**Computed edits to a nanobody against a HicB family protein**

The binder covers a continuous patch on one face of its target, where the edge of a strand and the loop leading into it lie beside a helix. The strand and loop offer mostly small and greasy side chains, while the helix adds polar and acidic ones. The target is a HicB family protein from Pseudomonadota, and the binder is a nanobody. Every structure and every outcome described here was computed by a model, and none was measured at the bench.

Target sequence: MSYLKYKGYLGTIEPDLETGELFGKLAFIRDLVTYAAETLKALEIAFQQSVDGYLEACAEVNKQPDQPFKGTFNVRISPELHRKAVLAASGHSLNAFVSDAIQEKLMRLGV

Starting nanobody: QVQLVESGGGLVQPRGSLRLSCAASGFEFSFVQMSWYRQAPGKEREMVSTISHNSDETNYSDSVKGRFTISRDNAKNTVYLHMNSLKPEDTAVYYCNAFRAKRTPWGQGTQVTVSS

Co-folded model of the target and the binder:
Amino acid sequence: MSYLKYKGYLGTIEPDLETGELFGKLAFIRDLVTYAAETLKALEIAFQQSVDGYLEACAEVNKQPDQPFKGTFNVRISPELHRKAVLAASGHSLNAFVSDAIQEKLMRLGV
Amino acid sequence: QVQLVESGGGLVQPRGSLRLSCAASGFEFSFVQMSWYRQAPGKEREMVSTISHNSDETNYSDSVKGRFTISRDNAKNTVYLHMNSLKPEDTAVYYCNAFRAKRTPWGQGTQVTVSS
Repeated sequence: MSYLKYKGYLGTIEPDLETGELFGKLAFIRDLVTYAAETLKALEIAFQQSVDGYLEACAEVNKQPDQPFKGTFNVRISPELHRKAVLAASGHSLNAFVSDAIQEKLMRLGV
Repeated sequence: QVQLVESGGGLVQPRGSLRLSCAASGFEFSFVQMSWYRQAPGKEREMVSTISHNSDETNYSDSVKGRFTISRDNAKNTVYLHMNSLKPEDTAVYYCNAFRAKRTPWGQGTQVTVSS
């Protein structure tokens, strides 16, 4: 899936087949920020404008803008995997163990 | 020239209802996400609710979830805020605004007063 990118935000690209228009929203954040346009070129501009408008709106109400990918997330794994991970970390941080495991998995995938 | 005109406010008793309207002009309303904000005396302006250009997605602040409903009519260039179960804490001037790159000027707002 391809995303529009601007100032650290990602934006989706979606067609409305009934109208022939394009639309999207900022991905991986809780706040709702959407944009729309008639062409892909106009949509990229609308996306960038929506990001700038979101940041200005947050500043006006003294709100910290949501950021995608803060490095904190929740996962659910089997109790057995949880026990093995804790034991294999052997007195080291579980966070560090999981971070290393993610890095290893990504390297194996060529990422 | 961009204009936003809020209306529909008034004095209402607790647990009452009101419907606010915001008439917009000067931009392509049907492509633009719209929001409602409010400002109580002595407080900062805060976001209340947001609606996508096509109404498919909405968002609400925690203080109004389940009581307020945002809607829009793109044929009339109007966004609405239907407020139910009103509380004295909802007393404020209510404003609409658009998510655009340029700062959209605030309208005069519409006063909502919920008697105690």

Numbering runs sequentially along each chain. In the starting model, binder F31 and Q33 in CDR1 lay along the target's 32–38 stretch: F31 against E21, A36, A37 and E38, and Q33 against L32 and V33 with hydrogen bonds to L32 and T34. From CDR2, S52 touched T34, H53 sat on F23 and A36, and E57 formed a salt bridge with K25. CDR3 faced the helix, with F99 against V33 and Y54, A101 on Q49, and R103 paired with E60.

1. The first mutant carried F31L/E57D, in CDR1 and CDR2. For this variant, the predicted binding affinity held steady, and the starting design stayed the best design so far. The binder settled into a different modelled pose, in which L31 had no lasting contact with the target and D57 paired with target K63 instead of K25. Aspartate keeps the negative charge of glutamate, which may be why a salt bridge to another lysine was still available.

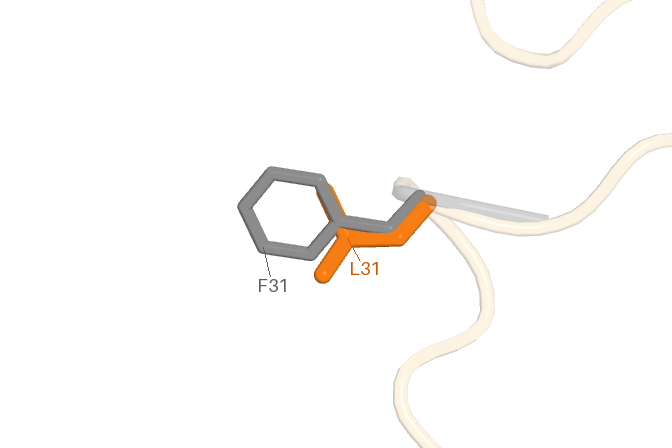
F31L, with the old side chain gray and the new one orange; no target residue, which would be blue, is close enough to be drawn. Here and below, any dashes link polar atoms that lie close in one sampled model; the text counts only contacts that most of the models share.

2. The next mutant paired H53V in CDR2 with A101R in CDR3. Carrying both, the binder was expected to attach to the target less firmly than the starting design, which was kept. H53 had rested on target F23 and A36, and A101 on Q49. The model reached no reliable pose for the pair, so the new contacts are unknown. One plausible reason is size: arginine is far bulkier than the alanine that had fitted beside Q49.

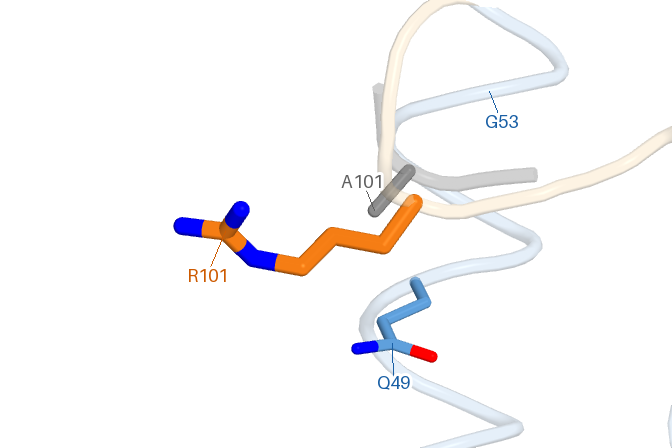
A101R laid onto the earlier design's pose, near target Q49 and G53.

3. A101V/R103K placed both edits in CDR3. The mutant probably bound less strongly, by the model's estimate, and the starting design was retained. A101 had touched target Q49, while R103 had formed a salt bridge with E60. Lysine preserves the positive charge, so loss of charge is an unlikely explanation; the added bulk of valine may have mattered more. Without a trustworthy pose, the two edits cannot be separated.

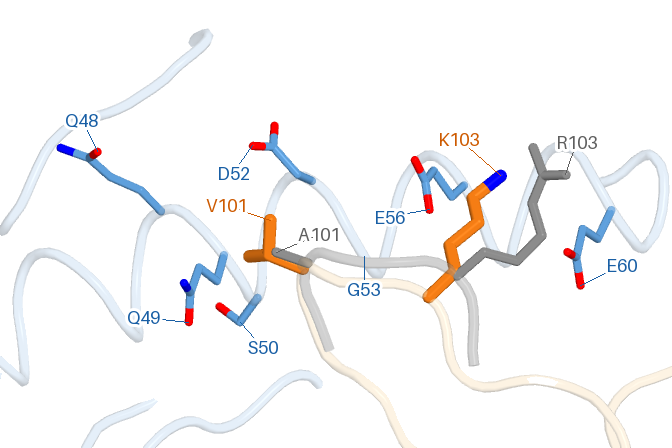
A101V and R103K laid onto the earlier design's pose, near target residues including Q49, E56 and E60.

4. S52N/R103G combined an edit in CDR2 with one in CDR3. Had it gone ahead, the best design so far would have remained the better predicted binder, so nothing was carried forward. S52 had packed against target T34, and R103 had paired with E60. Glycine has no side chain with which to keep that salt bridge, which may have contributed, but the larger asparagine could equally be to blame. The model gave no dependable pose to decide between them.

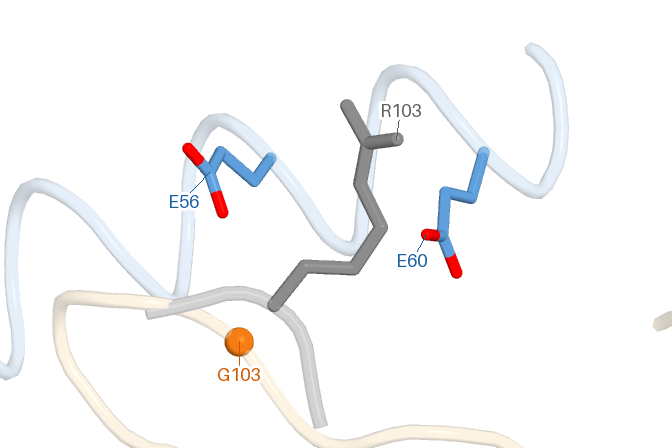
R103G laid onto the earlier design's pose, near target E56 and E60.

5. F31I/Q33E changed two CDR1 residues. For this variant, the predicted affinity declined, and the starting design stood. F31 had covered target E21, A36, A37 and E38, and Q33 had bonded to L32 and T34. Glutamate brings a negative charge where a neutral amide had been, and isoleucine lacks phenylalanine's flat ring; either could have hurt. The binding pose was left unresolved.

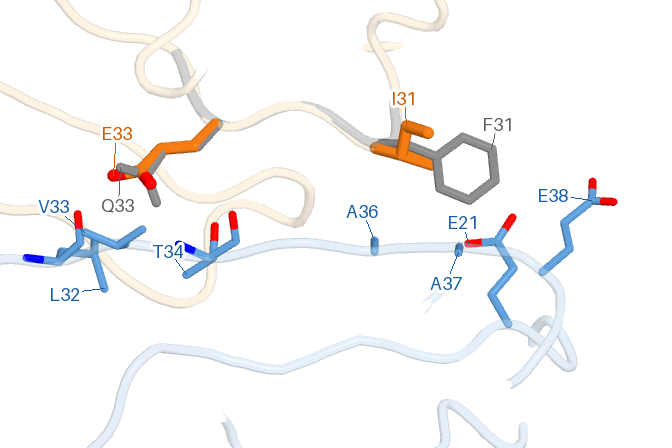
F31I and Q33E laid onto the earlier design's pose, near target residues including L32, T34 and A36.

6. Q33W/S52T edited neighbouring parts of the site, in CDR1 and CDR2. Carrying both, the binder was predicted to attach less firmly, and the starting design remained in place. Q33 had made hydrogen bonds to target L32 and T34, and S52 had touched T34. Tryptophan is much larger than glutamine and cannot replace its amide, a likely handicap here. The model could not place this mutant confidently.

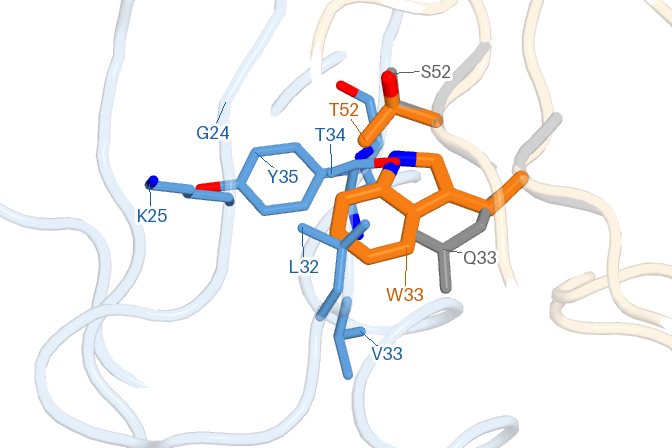
Q33W and S52T laid onto the earlier design's pose, near target residues including L32, V33 and T34.

7. S52R/E57I altered two CDR2 positions. This mutant probably bound less strongly, according to the prediction, and the starting design was kept. S52 had packed on target T34; E57 had packed on L32 and formed a salt bridge with K25. Isoleucine carries no charge and so cannot pair with that lysine, while arginine adds another positive charge to the neighbourhood. No firm pose emerged to show which edit weighed more.

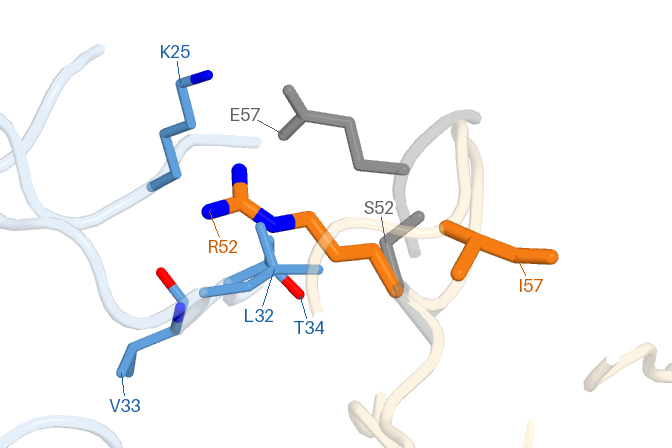
S52R and E57I laid onto the earlier design's pose, near target K25, L32, V33 and T34.

8. R103G/T104N changed adjacent CDR3 residues. With this mutant, the starting design was outperformed as a predicted binder of the target, and both edits were carried forward in a new best design. R103 gave up its salt bridge with target E60, and G103 kept only a slight contact with E56. T104 had made no lasting contact, whereas N104 lightly touched G53 and E56. These modest changes do not explain the gain, nor do they show which edit produced it.

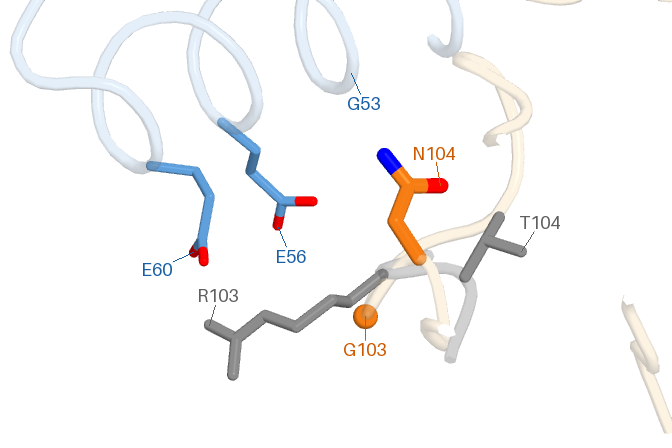
R103G and T104N near target G53, E56 and E60.

9. S52A/A101V was built on that new best design. For this variant, the predicted affinity declined, so R103G/T104N was retained without further change. A52 still packed on target T34, as S52 had. V101 lost the faint contact that A101 had made with E56. The serine's hydroxyl was gone and the CDR3 side chain was bulkier, but such small differences in contact do not clearly account for the result.

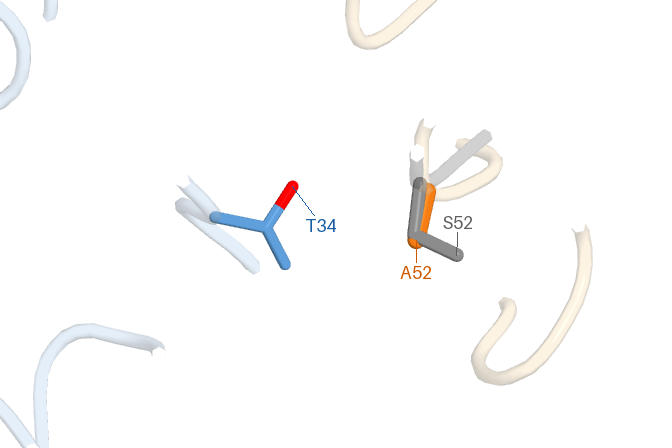
S52A near target T34.

10. F31I/Q33F returned to CDR1. Carrying this pair, the binder was predicted to attach far less firmly, and the best design so far was unchanged. F31 had lain across target E21, A36, A37 and E38, while Q33 had bonded to L32 and T34. Phenylalanine cannot form the side-chain hydrogen bonds that glutamine made, a probable part of the loss. The model did not commit to a pose.

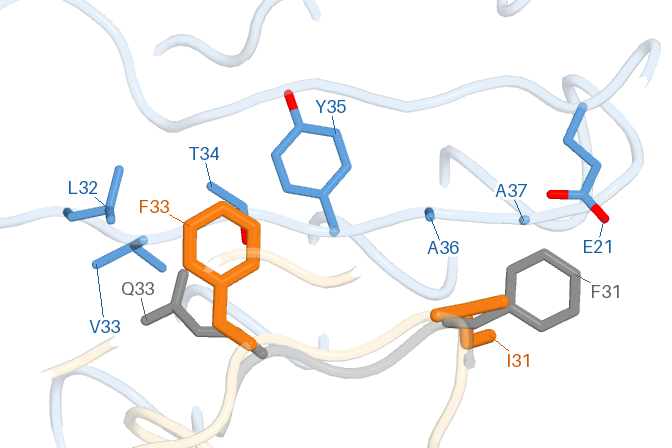
Q33F and F31I laid onto the earlier design's pose, near target residues including L32, T34 and A36.

11. F31D/E57I joined an edit in CDR1 to one in CDR2. This mutant probably bound much less strongly, on the model's estimate, and was set aside. F31 had packed beside target E21 and E38 as well as two alanines, and E57 had paired with K25. The aspartate would put a negative charge near two acidic residues, while the isoleucine would remove the charge that matched K25. With the pose uncertain, their shares remain unknown.

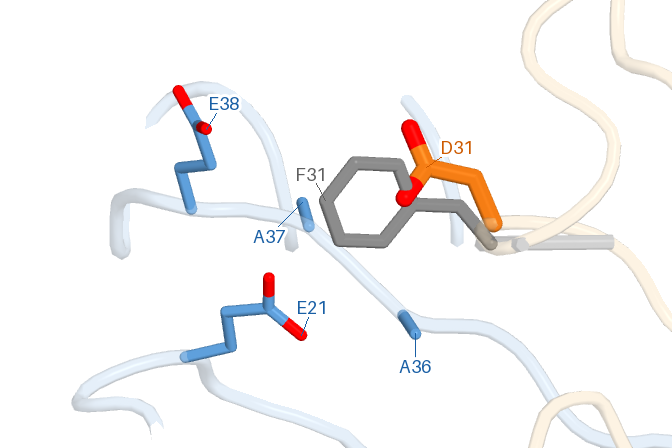
F31D laid onto the earlier design's pose, near target E21, A36, A37 and E38.

12. H53G/R100H affected CDR2 and CDR3. Had it gone ahead, the best design so far would have been by far the better predicted binder, and it was kept. H53 had packed on target F23 and A36, and R100 on A46 and Q49. Glycine has no side chain to cover F23, which probably left a gap. The pose was not resolved, so the effect of the shorter histidine is unclear.

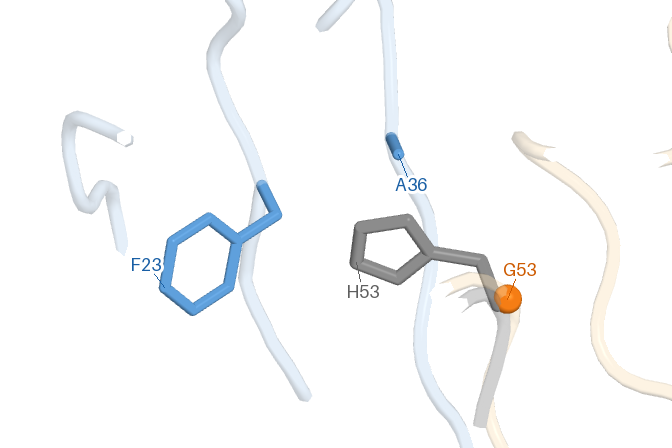
H53G laid onto the earlier design's pose, near target F23 and A36.

13. F31L/K102G combined edits in CDR1 and CDR3. For this variant, the predicted affinity declined, and the best design so far held its place. L31 reached only target A36, where F31 had also covered E21, A37 and E38. G102 gained a backbone hydrogen bond to E56, and W106 a hydrogen bond to E60, but F99 lost its contact with A57. The reduced coverage by the smaller, non-aromatic leucine may have outweighed those gains.

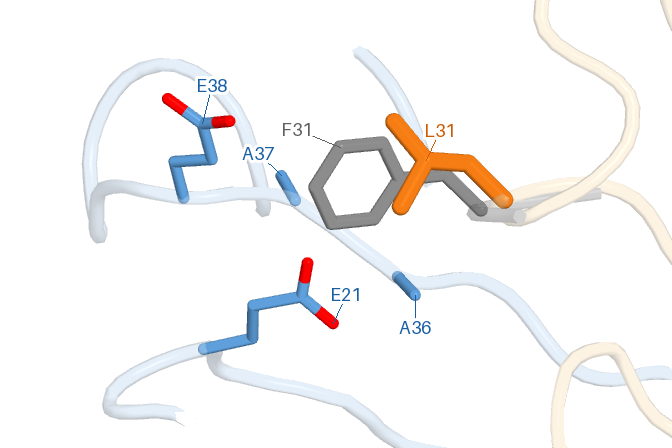
F31L near target E21, A36, A37 and E38.

14. T50I/F99N placed edits in CDR2 and CDR3. Carrying both, the binder was predicted to attach far less firmly, and neither was adopted. T50 had packed on target L32, and F99 on V33 and A57. Asparagine is polar and poorly suited to that greasy contact, the likelier source of trouble, though T50I was never tried without it. The model offered no secure pose.

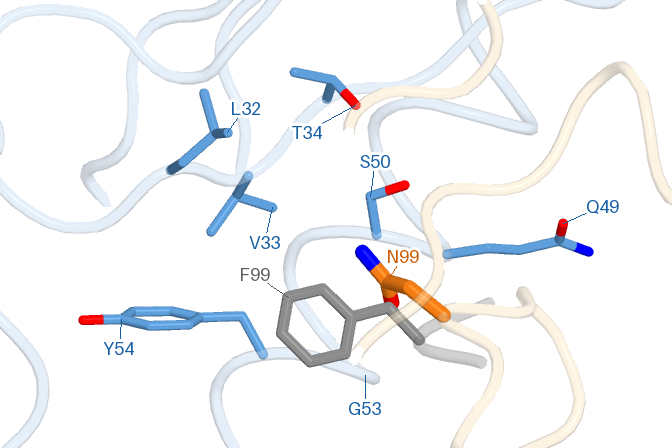
F99N laid onto the earlier design's pose, near target residues including V33, S50 and Y54.

15. H53Y/F99N again coupled CDR2 with CDR3. This mutant probably bound much less strongly, as modelled, and the best design so far stayed. H53 had rested on target F23 and A36, and F99 on V33 and A57. Tyrosine keeps an aromatic ring but is larger than histidine, while asparagine again replaces a greasy side chain with a polar one. The latter may explain much of the loss, but the pose was too uncertain to confirm it.

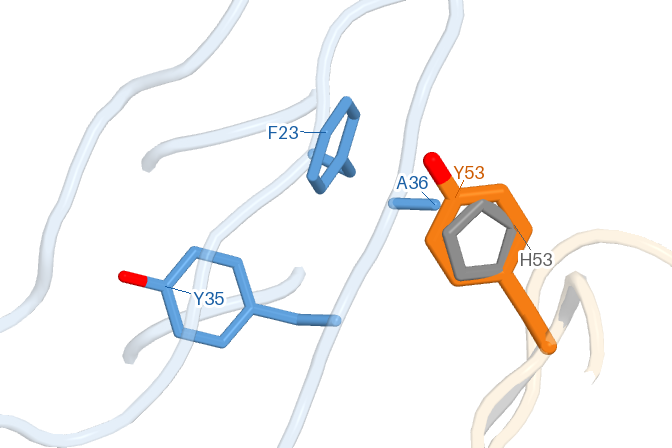
H53Y laid onto the earlier design's pose, near target F23, Y35 and A36.

16. S52E/R100H changed one residue in CDR2 and one in CDR3. With this mutant, the best design so far remained much the better predicted binder, and it was carried on. S52 had touched target T34, and R100 had packed on A46 and Q49. Glutamate is both larger than serine and charged, so it may have fitted badly beside T34. Once more the model found no pose it could trust, and the edits remain entangled.

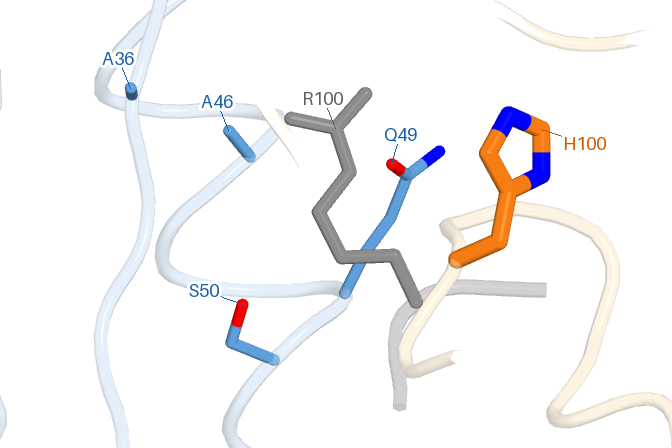
R100H laid onto the earlier design's pose, near target A36, A46, Q49 and S50.

17. F31I/F99W replaced an aromatic residue in CDR1 and another in CDR3. For this variant, the predicted affinity declined sharply, and the best design so far was retained. F31 had covered target E21, A36, A37 and E38, and F99 had packed on V33 and A57. Tryptophan is greasy and aromatic, so its extra size is the more plausible problem at 99. The pose was unsettled, and F31I may have contributed.

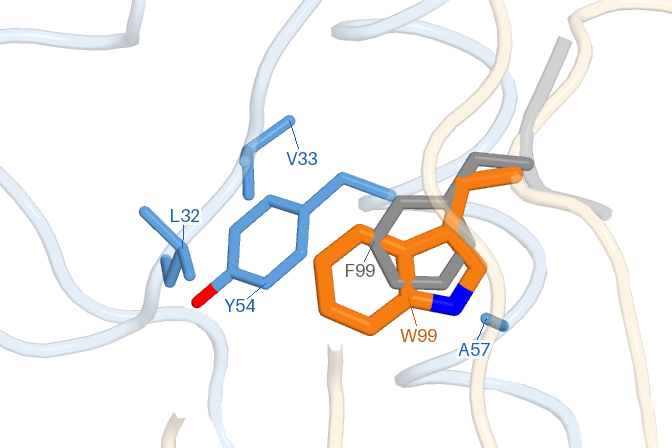
F99W near target L32, V33, Y54 and A57.

18. F99L/A101G edited two CDR3 residues. Carrying both, the binder was predicted to attach far more firmly, and the pair entered a new best design. L99 kept F99's contact with target V33 and, in place of A57, packed on S50, G53 and Y54. G101 formed a backbone-to-backbone hydrogen bond with Q49, where A101 had only grazed E56. The smaller side chains may have let CDR3 fit more closely, though the two edits were not tested apart.

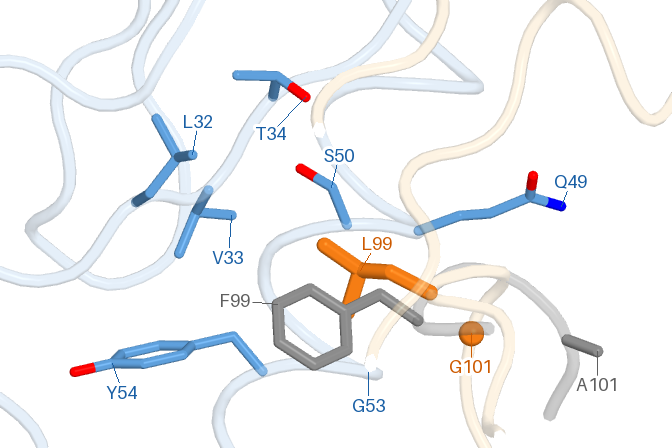
F99L and A101G near target residues including V33, Q49, S50, G53 and Y54.

This last mutant was the overall best, with a large predicted gain over the starting design. It carries F99L, A101G, R103G and T104N, and its modelled interface is held with moderate confidence.

Final nanobody: QVQLVESGGGLVQPRGSLRLSCAASGFEFSFVQMSWYRQAPGKEREMVSTISHNSDETNYSDSVKGRFTISRDNAKNTVYLHMNSLKPEDTAVYYCNALRGKGNPWGQGTQVTVSS

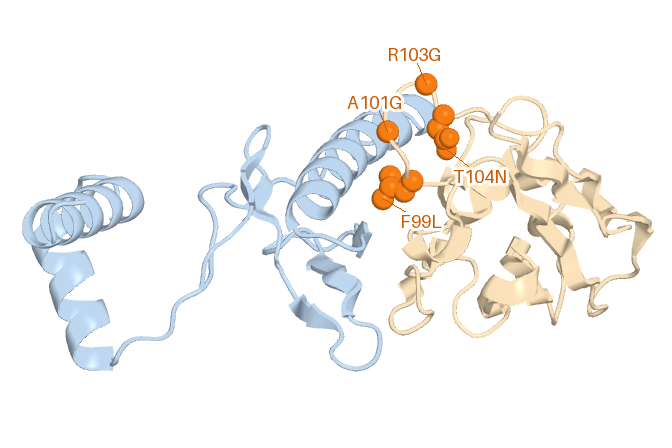
The whole final complex, with the target pale blue, the binder pale orange, and the side chains that differ from the start as orange spheres.

What this target wants, as far as the predictions go, is a well-matched CDR1 and CDR2 beside a compact CDR3. At binder position 31 they favor phenylalanine over target A36 and A37: isoleucine and aspartate appeared only in losing pairs, and leucine at best held even. Position 33 favors glutamine, whose amide bonds to L32 and T34; glutamate, tryptophan and phenylalanine all came with losses. Small, polar S52 suits T34, and H53 suits F23 and A36, since no replacement at either helped. At 57, an acid that can pair with a target lysine is the safer choice, and isoleucine is best avoided.

In CDR3, position 99 favors a mid-sized greasy side chain against V33 and Y54: leucine was in the winning pair, while asparagine and tryptophan were in heavily losing ones. Position 101 favors glycine beside Q49, and valine or arginine looks risky. Glycine at 103 was tolerated alongside N104 but not alongside S52N, so the salt bridge to E60 seems dispensable in the right setting. R100H is also best avoided. Because every mutant carried two edits, these remain preferences at each position rather than isolated effects.